The target is a HEAT repeat domain-containing protein from Cyanophyceae.

Target sequence: MLTPSDSKLSKQQQILSAVSEEEQLKQQRIQEVLLLIDSLFQREETTFRIIIDCLYDVGSLNLINKKFPRRNLNFIMKAIARFSKPIFRVYALYWVKKNSPKLITNWLASKVKF

Starting binder sequence: HEEESEEQYKMIISMLNIFINAAEIVVDDRESIIKNEGGSDKVLSELKGAQNMVSTLKRIRSLVQQIA

Predicted structure:
């Protein structure tokens, strides 16, 4: 319900004197986070894909080594994981793009509320 | 309310740490390729992208910690 422009305008009217240095720094930090997140999703998609591939490789190896320590079965499960990698990449990238901005902006909004 | 904000904070920091660690692995891997085999334009570009990602994610983490 509370929009950034409506909340900012109302609070500015309530604060007719000087704004504290700490609050100004907090607002600058929030704005910088939003700019950095936007830059990541706009300009670094290829790098995101490489990192997601790395997470899959490390995560699947750790899980398979824990669950399937026997050499023969371990080898088979790793081959299956490698075949499944493109599917994971699509879902992971979609999930990160959808949910990471929402999580961070929701938390940032809670830090602005009174 | 405060419990919800703390849970969101912990999740954000955990996600940032996971991605930072993965990006650092990519940096190390690409640096190793360059040292052992030389740097193609592709490998150099991927190294720079991963390095930029580490720097950006660490900055976001620092700012989130300061906001908390």
């Amino acid at each position: 319900m509370l929009t950034p422009s409506d909340s900012k305008l109302s609070k500015q009217q309530q604060i007719l004197s000087a704004v504290s240095e700490e609050e100004q720094l907090k607002q600058q930090r929030i704005q910088e986070v939003l700019l950095l997140i936007d830059s990541l999703f706009q300009r670094e998609e290829t790098t995101f894909r490489i990192i997601i591939d790395c997470l899959y490789d490390v995560g699947s190896l750790n899980l398979i080594n824990k669950k399937f320590p026997r050499r023969n079965l371990n080898f088979i499960m790793k081959a299956i994981a490698r075949f499944s990698k493109p599917i994971f990449r699509v879902y992971a990238l979609y999930w990160v793009k959808k949910n990471s901005p929402k999580l961070i902006t929701n938390w940032l909004a809670s830090k602005v509320k009174f | 309310h405060e419990e919800e904000s703390e849970e969101q904070y912990k999740m954000i920091i955990s996600m940032l740490n996971i991605f930072i660690n993965a990006a650092e692995i990519v940096v190390d891997d690409r640096e190793s390729i360059i040292k052992n085999e030389g740097g193609s334009d592709k490998v150099l570009s991927e190294l720079k992208g991963a390095q930029n990602m580490v720097s950006t994610l660490k900055r976001i983490r620092s700012l989130v910690q300061q906001i908390a």

All structures and outcomes here come from prediction, not measurement, and real binding may differ.

What does the swap N21K do in the binder's first helix? Predicted binding is essentially unchanged. Neither Asn21 nor the longer, positively charged lysine holds a steady contact with the target, so the new charge seems to have no partner. The starting design remains the running best.

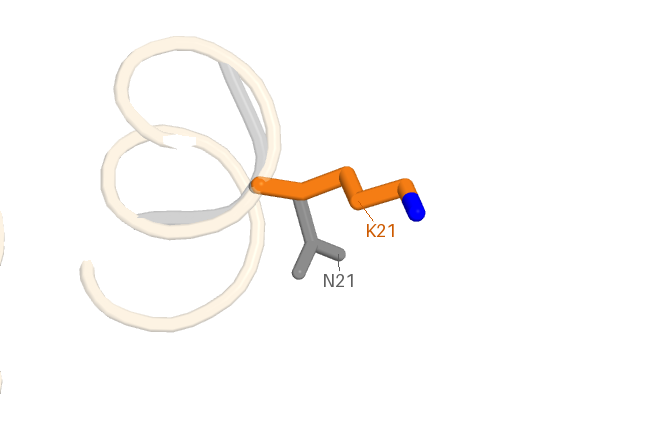
The N21K site, with no target residue near enough to draw; close-ups show the old side chain in gray, the new one in orange and target residues in blue. Each close-up shows one of several predicted models, with close polar atoms joined by dashes; only those that persist from model to model count as bonds in the text.

How does the binder fare with E46Y and A68L? Predicted binding is far weaker, and the pair is dropped. In the running best, Glu46 in the second helix lies against the target's Ile50, and Ala68 at the chain's end rests on the target's Trp107. With both enlarged, the model finds no reliable placement for the binder. Crowding is plausible, but neither swap can be singled out.

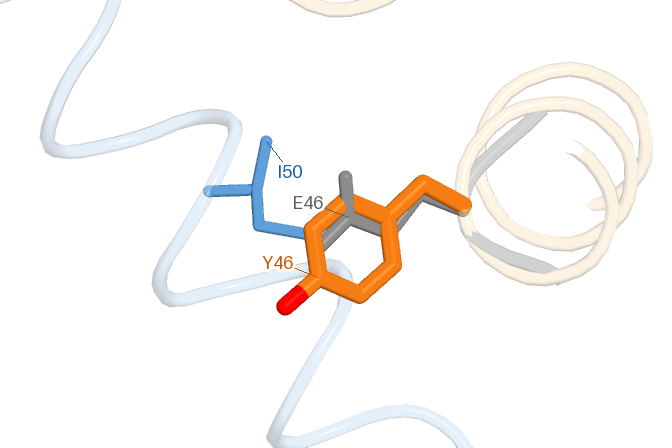
E46Y beside the target's Ile50, with the variant overlaid on the earlier design's pose.

What comes of combining Y9L, M15L, L63I and Q66E? The set is expected to reduce affinity and is not kept. The binder's Leu9 still meets the target's Trp107, and its Ile63 keeps the old leucine's contacts with the target's Arg29, Glu32 and Val33. Binder Glu66 turns a hydrogen bond with that arginine into a salt bridge, though the binder's Arg59 now sits near the same positive charge. Meanwhile binder Leu15 only grazes the target's Leu103, whereas the longer methionine lay against both it and Trp95. Lost packing and repulsion may outweigh the salt bridge.

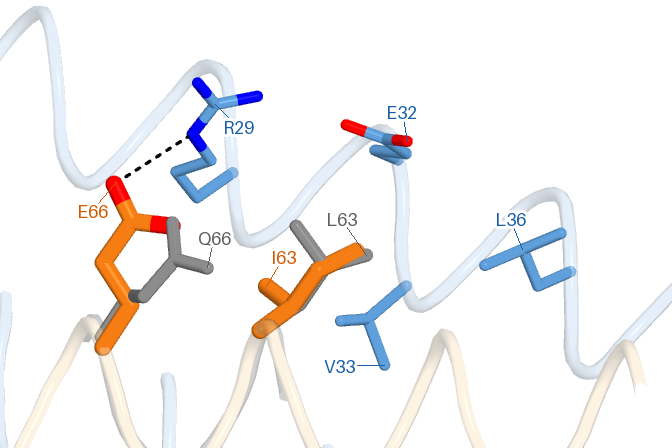
L63I and Q66E with the target's Arg29, Glu32, Val33 and Leu36.

Does Y9F make a difference on its own? Predicted affinity stays about level, and the running best keeps its tyrosine. Phenylalanine lies against the target's Trp107 just as Tyr9 does, which suggests that the hydroxyl adds little to this contact.

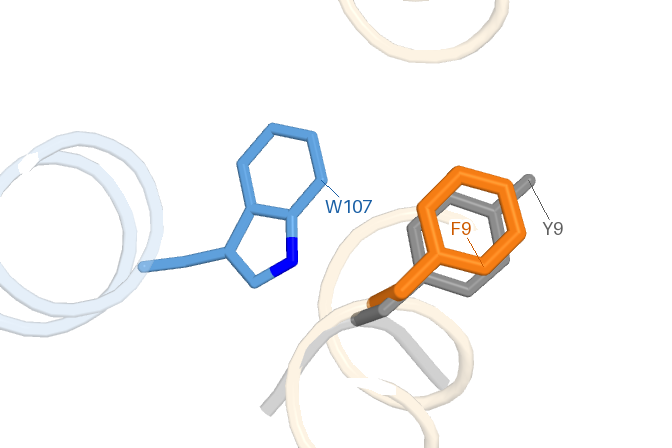
Y9F next to the target's Trp107.

What happens with N17T, G49R, I60L and V64I together? Predicted binding is stronger, and this design becomes the running best. Three of the swaps extend the reach of the binder's second helix. Arg49 rests on the target's Thr47, which glycine hardly touched. Leu60 adds the target's Val33 to an existing contact with Leu36, and Ile64 reaches the target's Ile104 as well as Trp107. Binder position 17 has no steady contact before or after. Fuller coverage of this largely nonpolar surface is a likely explanation, though the credit belongs to the group.

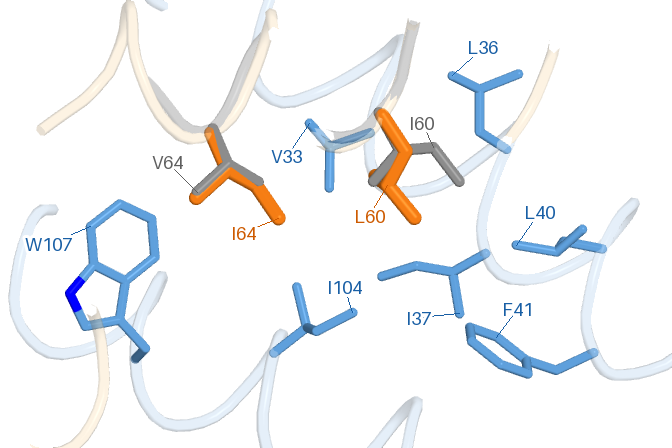
I60L and V64I among the target's Val33, Leu36, Ile37, Leu40, Phe41, Ile104 and Trp107.

How do V26W and L60F affect the complex? They are expected to reduce affinity sharply, so both are discarded. The binder's Val26 sits against the target's Ile50 and Cys54, and its Leu60 against the target's Val33 and Leu36. With aromatic rings at both positions, no dependable binding arrangement emerges. One or both sites may lack room for a large, rigid side chain.

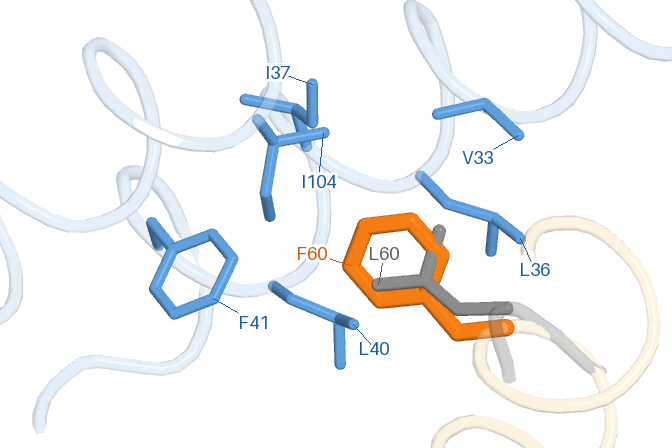
L60F amid the target's Val33, Leu36, Ile37, Leu40, Phe41 and Ile104.

What about a round with Y9F, A22V, R49H and Q66Y? Predicted binding is much weaker, the binder's placement becomes uncertain, and the running best stands. Y9F was harmless earlier, so suspicion falls on the others. Valine adds branching where binder Ala22 meets the target's Leu55, histidine shortens the side chain that reaches the target's Thr47, and tyrosine replaces the glutamine hydrogen-bonded to the target's Arg29. Any of these could disturb the fit.

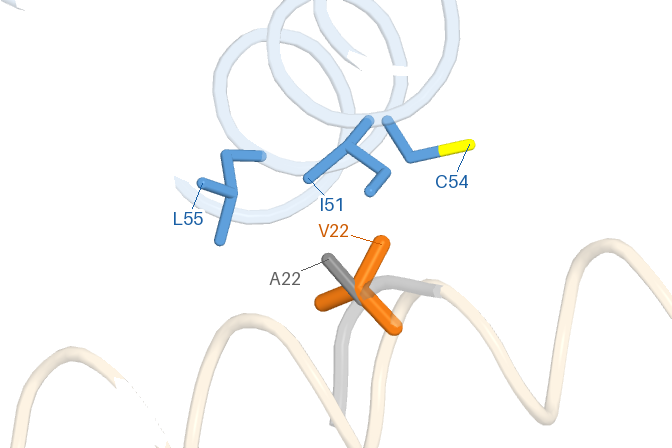
A22V near the target's Ile51, Cys54 and Leu55.

Does the single swap I18T change anything? Predicted binding is much the same, and it is not adopted in this round. Threonine is smaller and more polar than isoleucine but shares its branched shape, and it still touches the target's Leu55. Elsewhere, the binder's Ser5 gains a hydrogen bond to the target's Ser110, with no evident benefit.

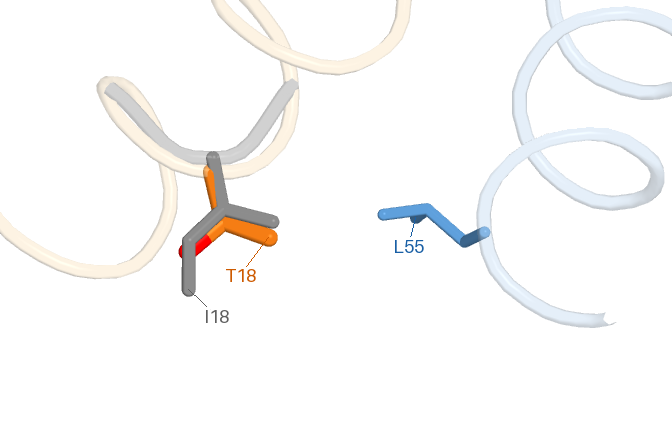
I18T beside the target's Leu55.

Where do V26A and M53L lead? The result is weaker predicted binding, and neither is carried forward. Binder Ala26 only brushes the target's Ile50 and Cys54, which valine covered. The binder's flexible Met53 spreads across the target's Leu40, Glu44, Thr47, Phe48 and Ile51, while leucine retains just Thr47 and Ile51. Both swaps thin the packing in the same region, so either could be responsible.

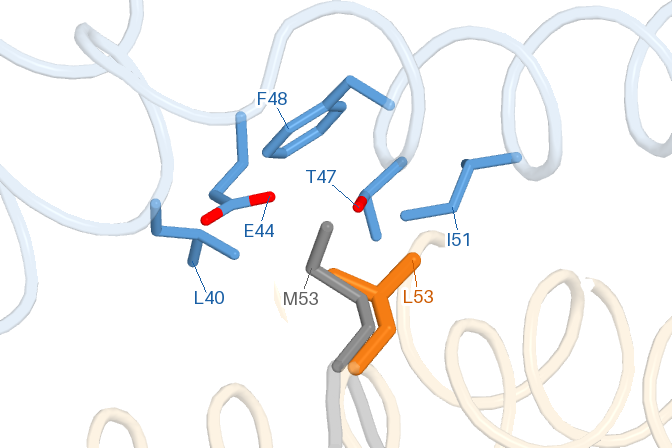
M53L with the target's Leu40, Glu44, Thr47, Phe48 and Ile51.

And what does M53T do alone? It leaves predicted affinity roughly where it was, and methionine stays in the running best. Threonine touches only the target's Thr47, giving up even more than leucine did, while the binder's Ser5 picks up the hydrogen bond to the target's Ser110. Methionine's broad contact thus appears dispensable. This hints that V26A mattered more in the previous round, although leucine could have a cost of its own.

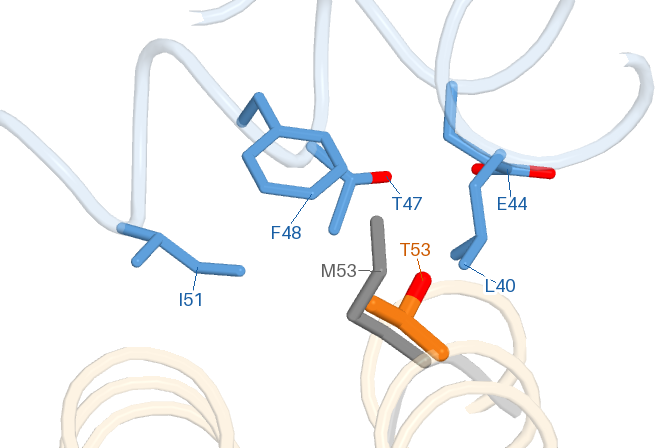
M53T with the target's Leu40, Glu44, Thr47, Phe48 and Ile51.

What follows from A23I and A68M? Predicted binding falls steeply, and the pair is set aside. The binder's Ala23 lies against the target's Ile51 and its Ala68 against the target's Trp107, and the variant yields no trustworthy pose. Alanine lets surfaces approach closely, so larger side chains may hold them apart. Position 68 has now been enlarged twice with this result, but always alongside another swap.

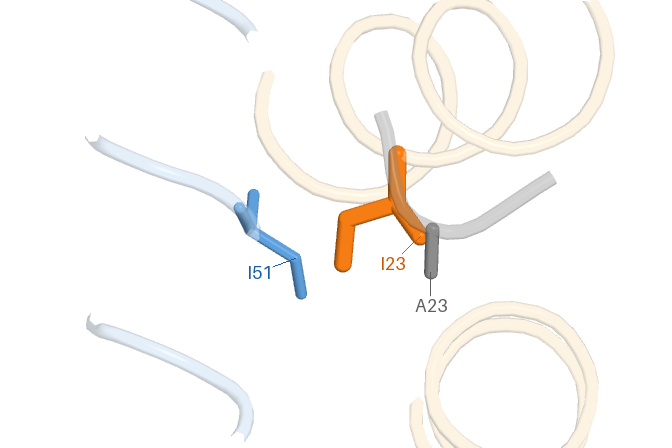
A23I facing the target's Ile51.

How does Y9L behave by itself? Predicted binding is far weaker, so Tyr9 stays. The binder shifts on the target: Leu9 meets the target's Ile30 instead of Trp107, and the binder's Gln8 and Ile12 lose Trp107 too. New contacts with the target's Leu34 and Ile37 do not appear to compensate. Since phenylalanine was tolerated, an aromatic ring here probably helps seat the first helix. Leucine did keep the Trp107 contact in the earlier combination, so the shift is not inevitable.

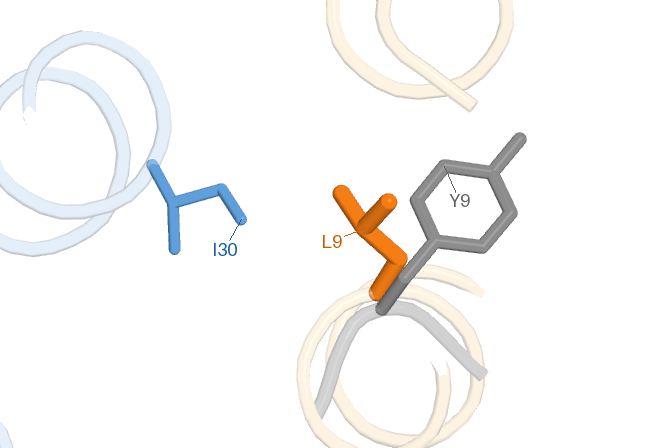
Y9L and the target's Ile30, with the old binder overlaid on the new pose.

What is the effect of I25K with I67L? There is no clear change in predicted affinity, and the running best is retained. Binder Lys25 keeps isoleucine's contact with the target's Cys54 and also reaches Val58, presumably through the nonpolar part of its long side chain. Binder Leu67 holds on to the target's Arg29, Ile30 and Trp107 but loses Leu108 and Lys111. The swaps may offset each other, or both may matter little.

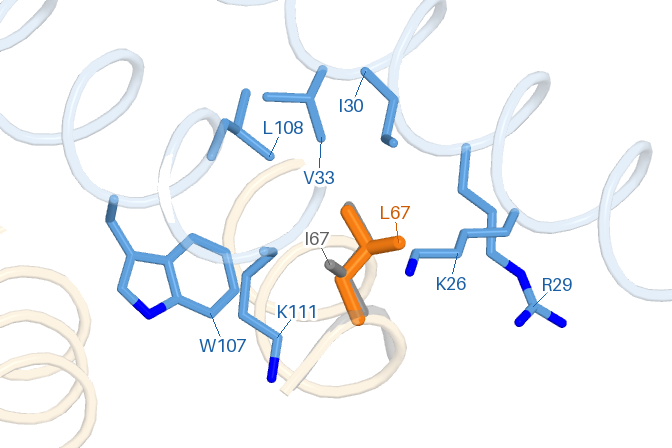
I67L among the target's Lys26, Arg29, Ile30, Val33, Trp107, Leu108 and Lys111.

What if M11A is joined by R49G, L60I and I64V? This combination is expected to reduce affinity and is rejected. The last three swaps restore starting residues, loosening the contact with the target's Thr47 and giving up those positions' contacts with its Val33 and Ile104. Binder Ala11 also fails to reach the target's Leu103 as methionine did. The result fits the idea that fuller packing helps, but M11A prevents a clean test of the reversals.

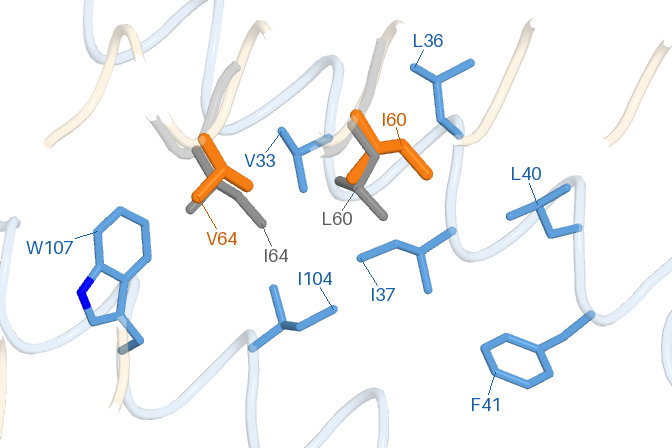
L60I and I64V among the target's Val33, Leu36, Ile37, Leu40, Phe41, Ile104 and Trp107.

How do H1N and I18T work as a pair? They are expected to enhance affinity, and both enter the running best. Binder Thr18 keeps the contact with the target's Leu55, and the binder's Ser5 again bonds to the target's Ser110. The binder's Gln8 also gains the target's Leu103. I18T alone made no difference, which points to H1N or the combination. Yet neither histidine nor asparagine at the binder's tip steadily touches the target, so direct contacts there do not explain the gain.

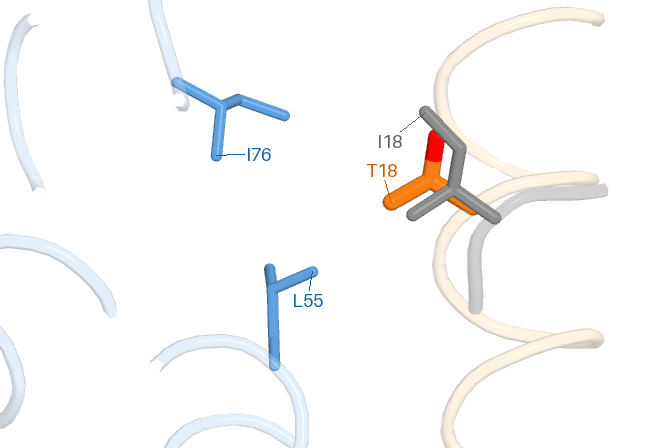
I18T near the target's Leu55 and Ile76.

What does T56Y bring to the second helix? Predicted binding is weaker, and threonine is kept. Thr56 touches the target's Leu40, while tyrosine touches both Leu40 and Leu36. The contacts alone do not account for the loss; the bulky ring may fit awkwardly against this target helix.

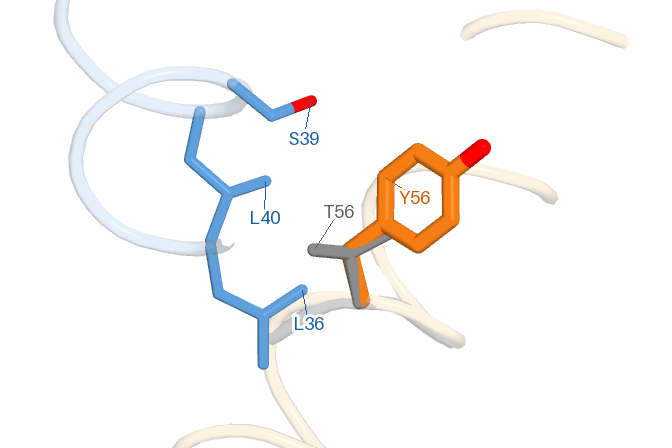
T56Y beside the target's Leu36, Ser39 and Leu40.

How do S5Q and L57W turn out? They are expected to reduce affinity greatly, and the running best is unchanged. Binder Ser5 forms a hydrogen bond with the target's Ser110; glutamine bonds to that residue's backbone and rests against it. Binder Trp57 extends leucine's contact with the target's Leu40 to Phe48 and Ile51. Again, more contact does not mean a better design. Strain from the large ring is possible, but the two swaps are not separated.

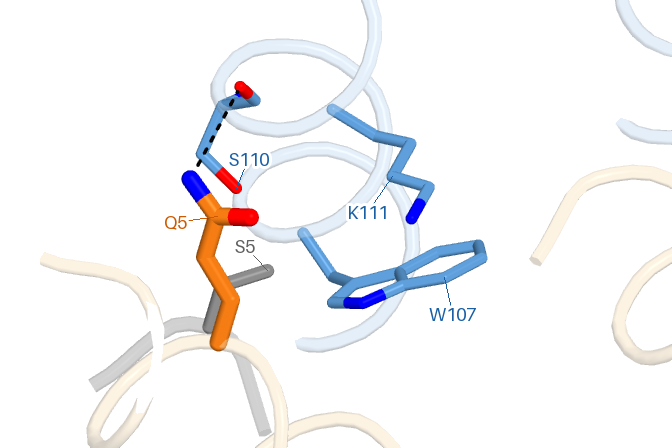
S5Q with the target's Trp107, Ser110 and Lys111.

What does the charge reversal K10E do in the first helix? Predicted binding is stronger, and the swap joins the running best. Lys10 has no steady target contact, while glutamate comes just within reach of the target's Arg71. Replacing a positive charge with a negative one near arginine plausibly helps, although no salt bridge is seen. Elsewhere, the binder's Ile64 trades the target's Ile104 for Val33.

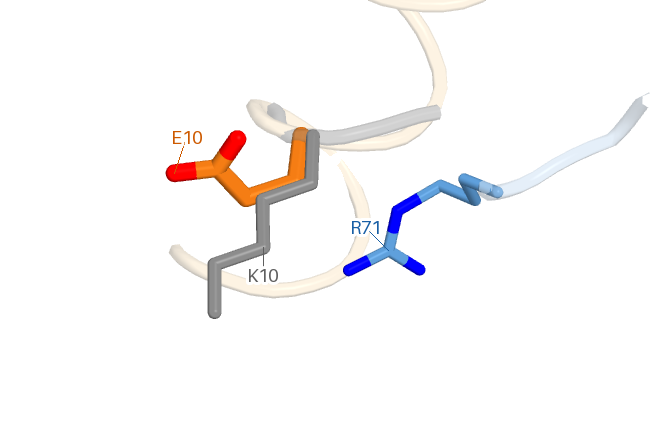
K10E near the target's Arg71.

This design is the best overall, with far stronger predicted binding than the start and a confidently modelled interface. It carries H1N, K10E, N17T, I18T, G49R, I60L and V64I.

Final binder sequence: NEEESEEQYEMIISMLTTFINAAEIVVDDRESIIKNEGGSDKVLSELKRAQNMVSTLKRLRSLIQQIA

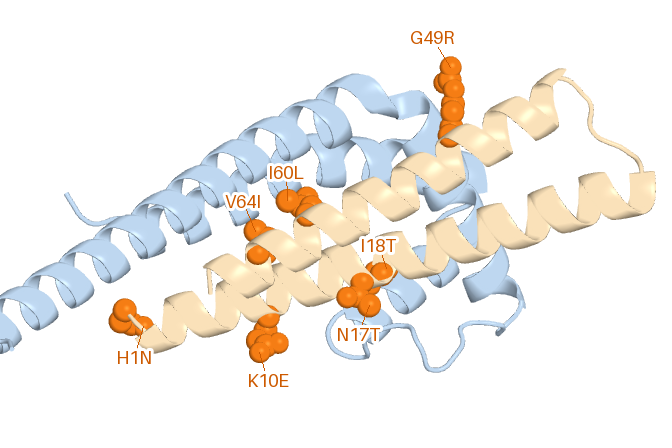
The whole final complex, with the target in pale blue, the binder in pale orange and side chains that differ from the start as orange spheres.

The predictions favor a binder whose helices cover the target's nonpolar surface with closely fitted side chains. Around the target's Trp107 and Leu103, that means an aromatic residue at binder position 9, supported by Met11, Ile12, Ile64 and Ile67. Along the target's Val33, Leu36 and Leu40, medium aliphatic residues suit binder positions 57, 60 and 63, with a small threonine at 56. Near the target's Ile50, Ile51 and Cys54, the favored design keeps Ala23 and Val26, with Arg49 reaching the target's Thr47. Binder position 53 accepts methionine or threonine.

Polar partners line the edges. The binder's Arg59 pairs with the target's Glu32, its Gln66 with the target's Arg29 and its Ser5 with the target's Ser110, and glutamate is preferred to lysine near the target's Arg71. In the final model, the binder's Ser14 and Thr18 also form hydrogen bonds with the target's Asn72, and its Asn21 with the backbone of the target's Lys67, though these bonds are not tested individually.

The clearest things to avoid, according to the predictions, are leucine at binder position 9 and tyrosine at 56. Combinations that enlarge binder positions 22, 23, 26 or 68, put aromatic rings at 57 or 60, or shorten 11, 15 or 26 also call for caution, even though the blame cannot be assigned to single swaps.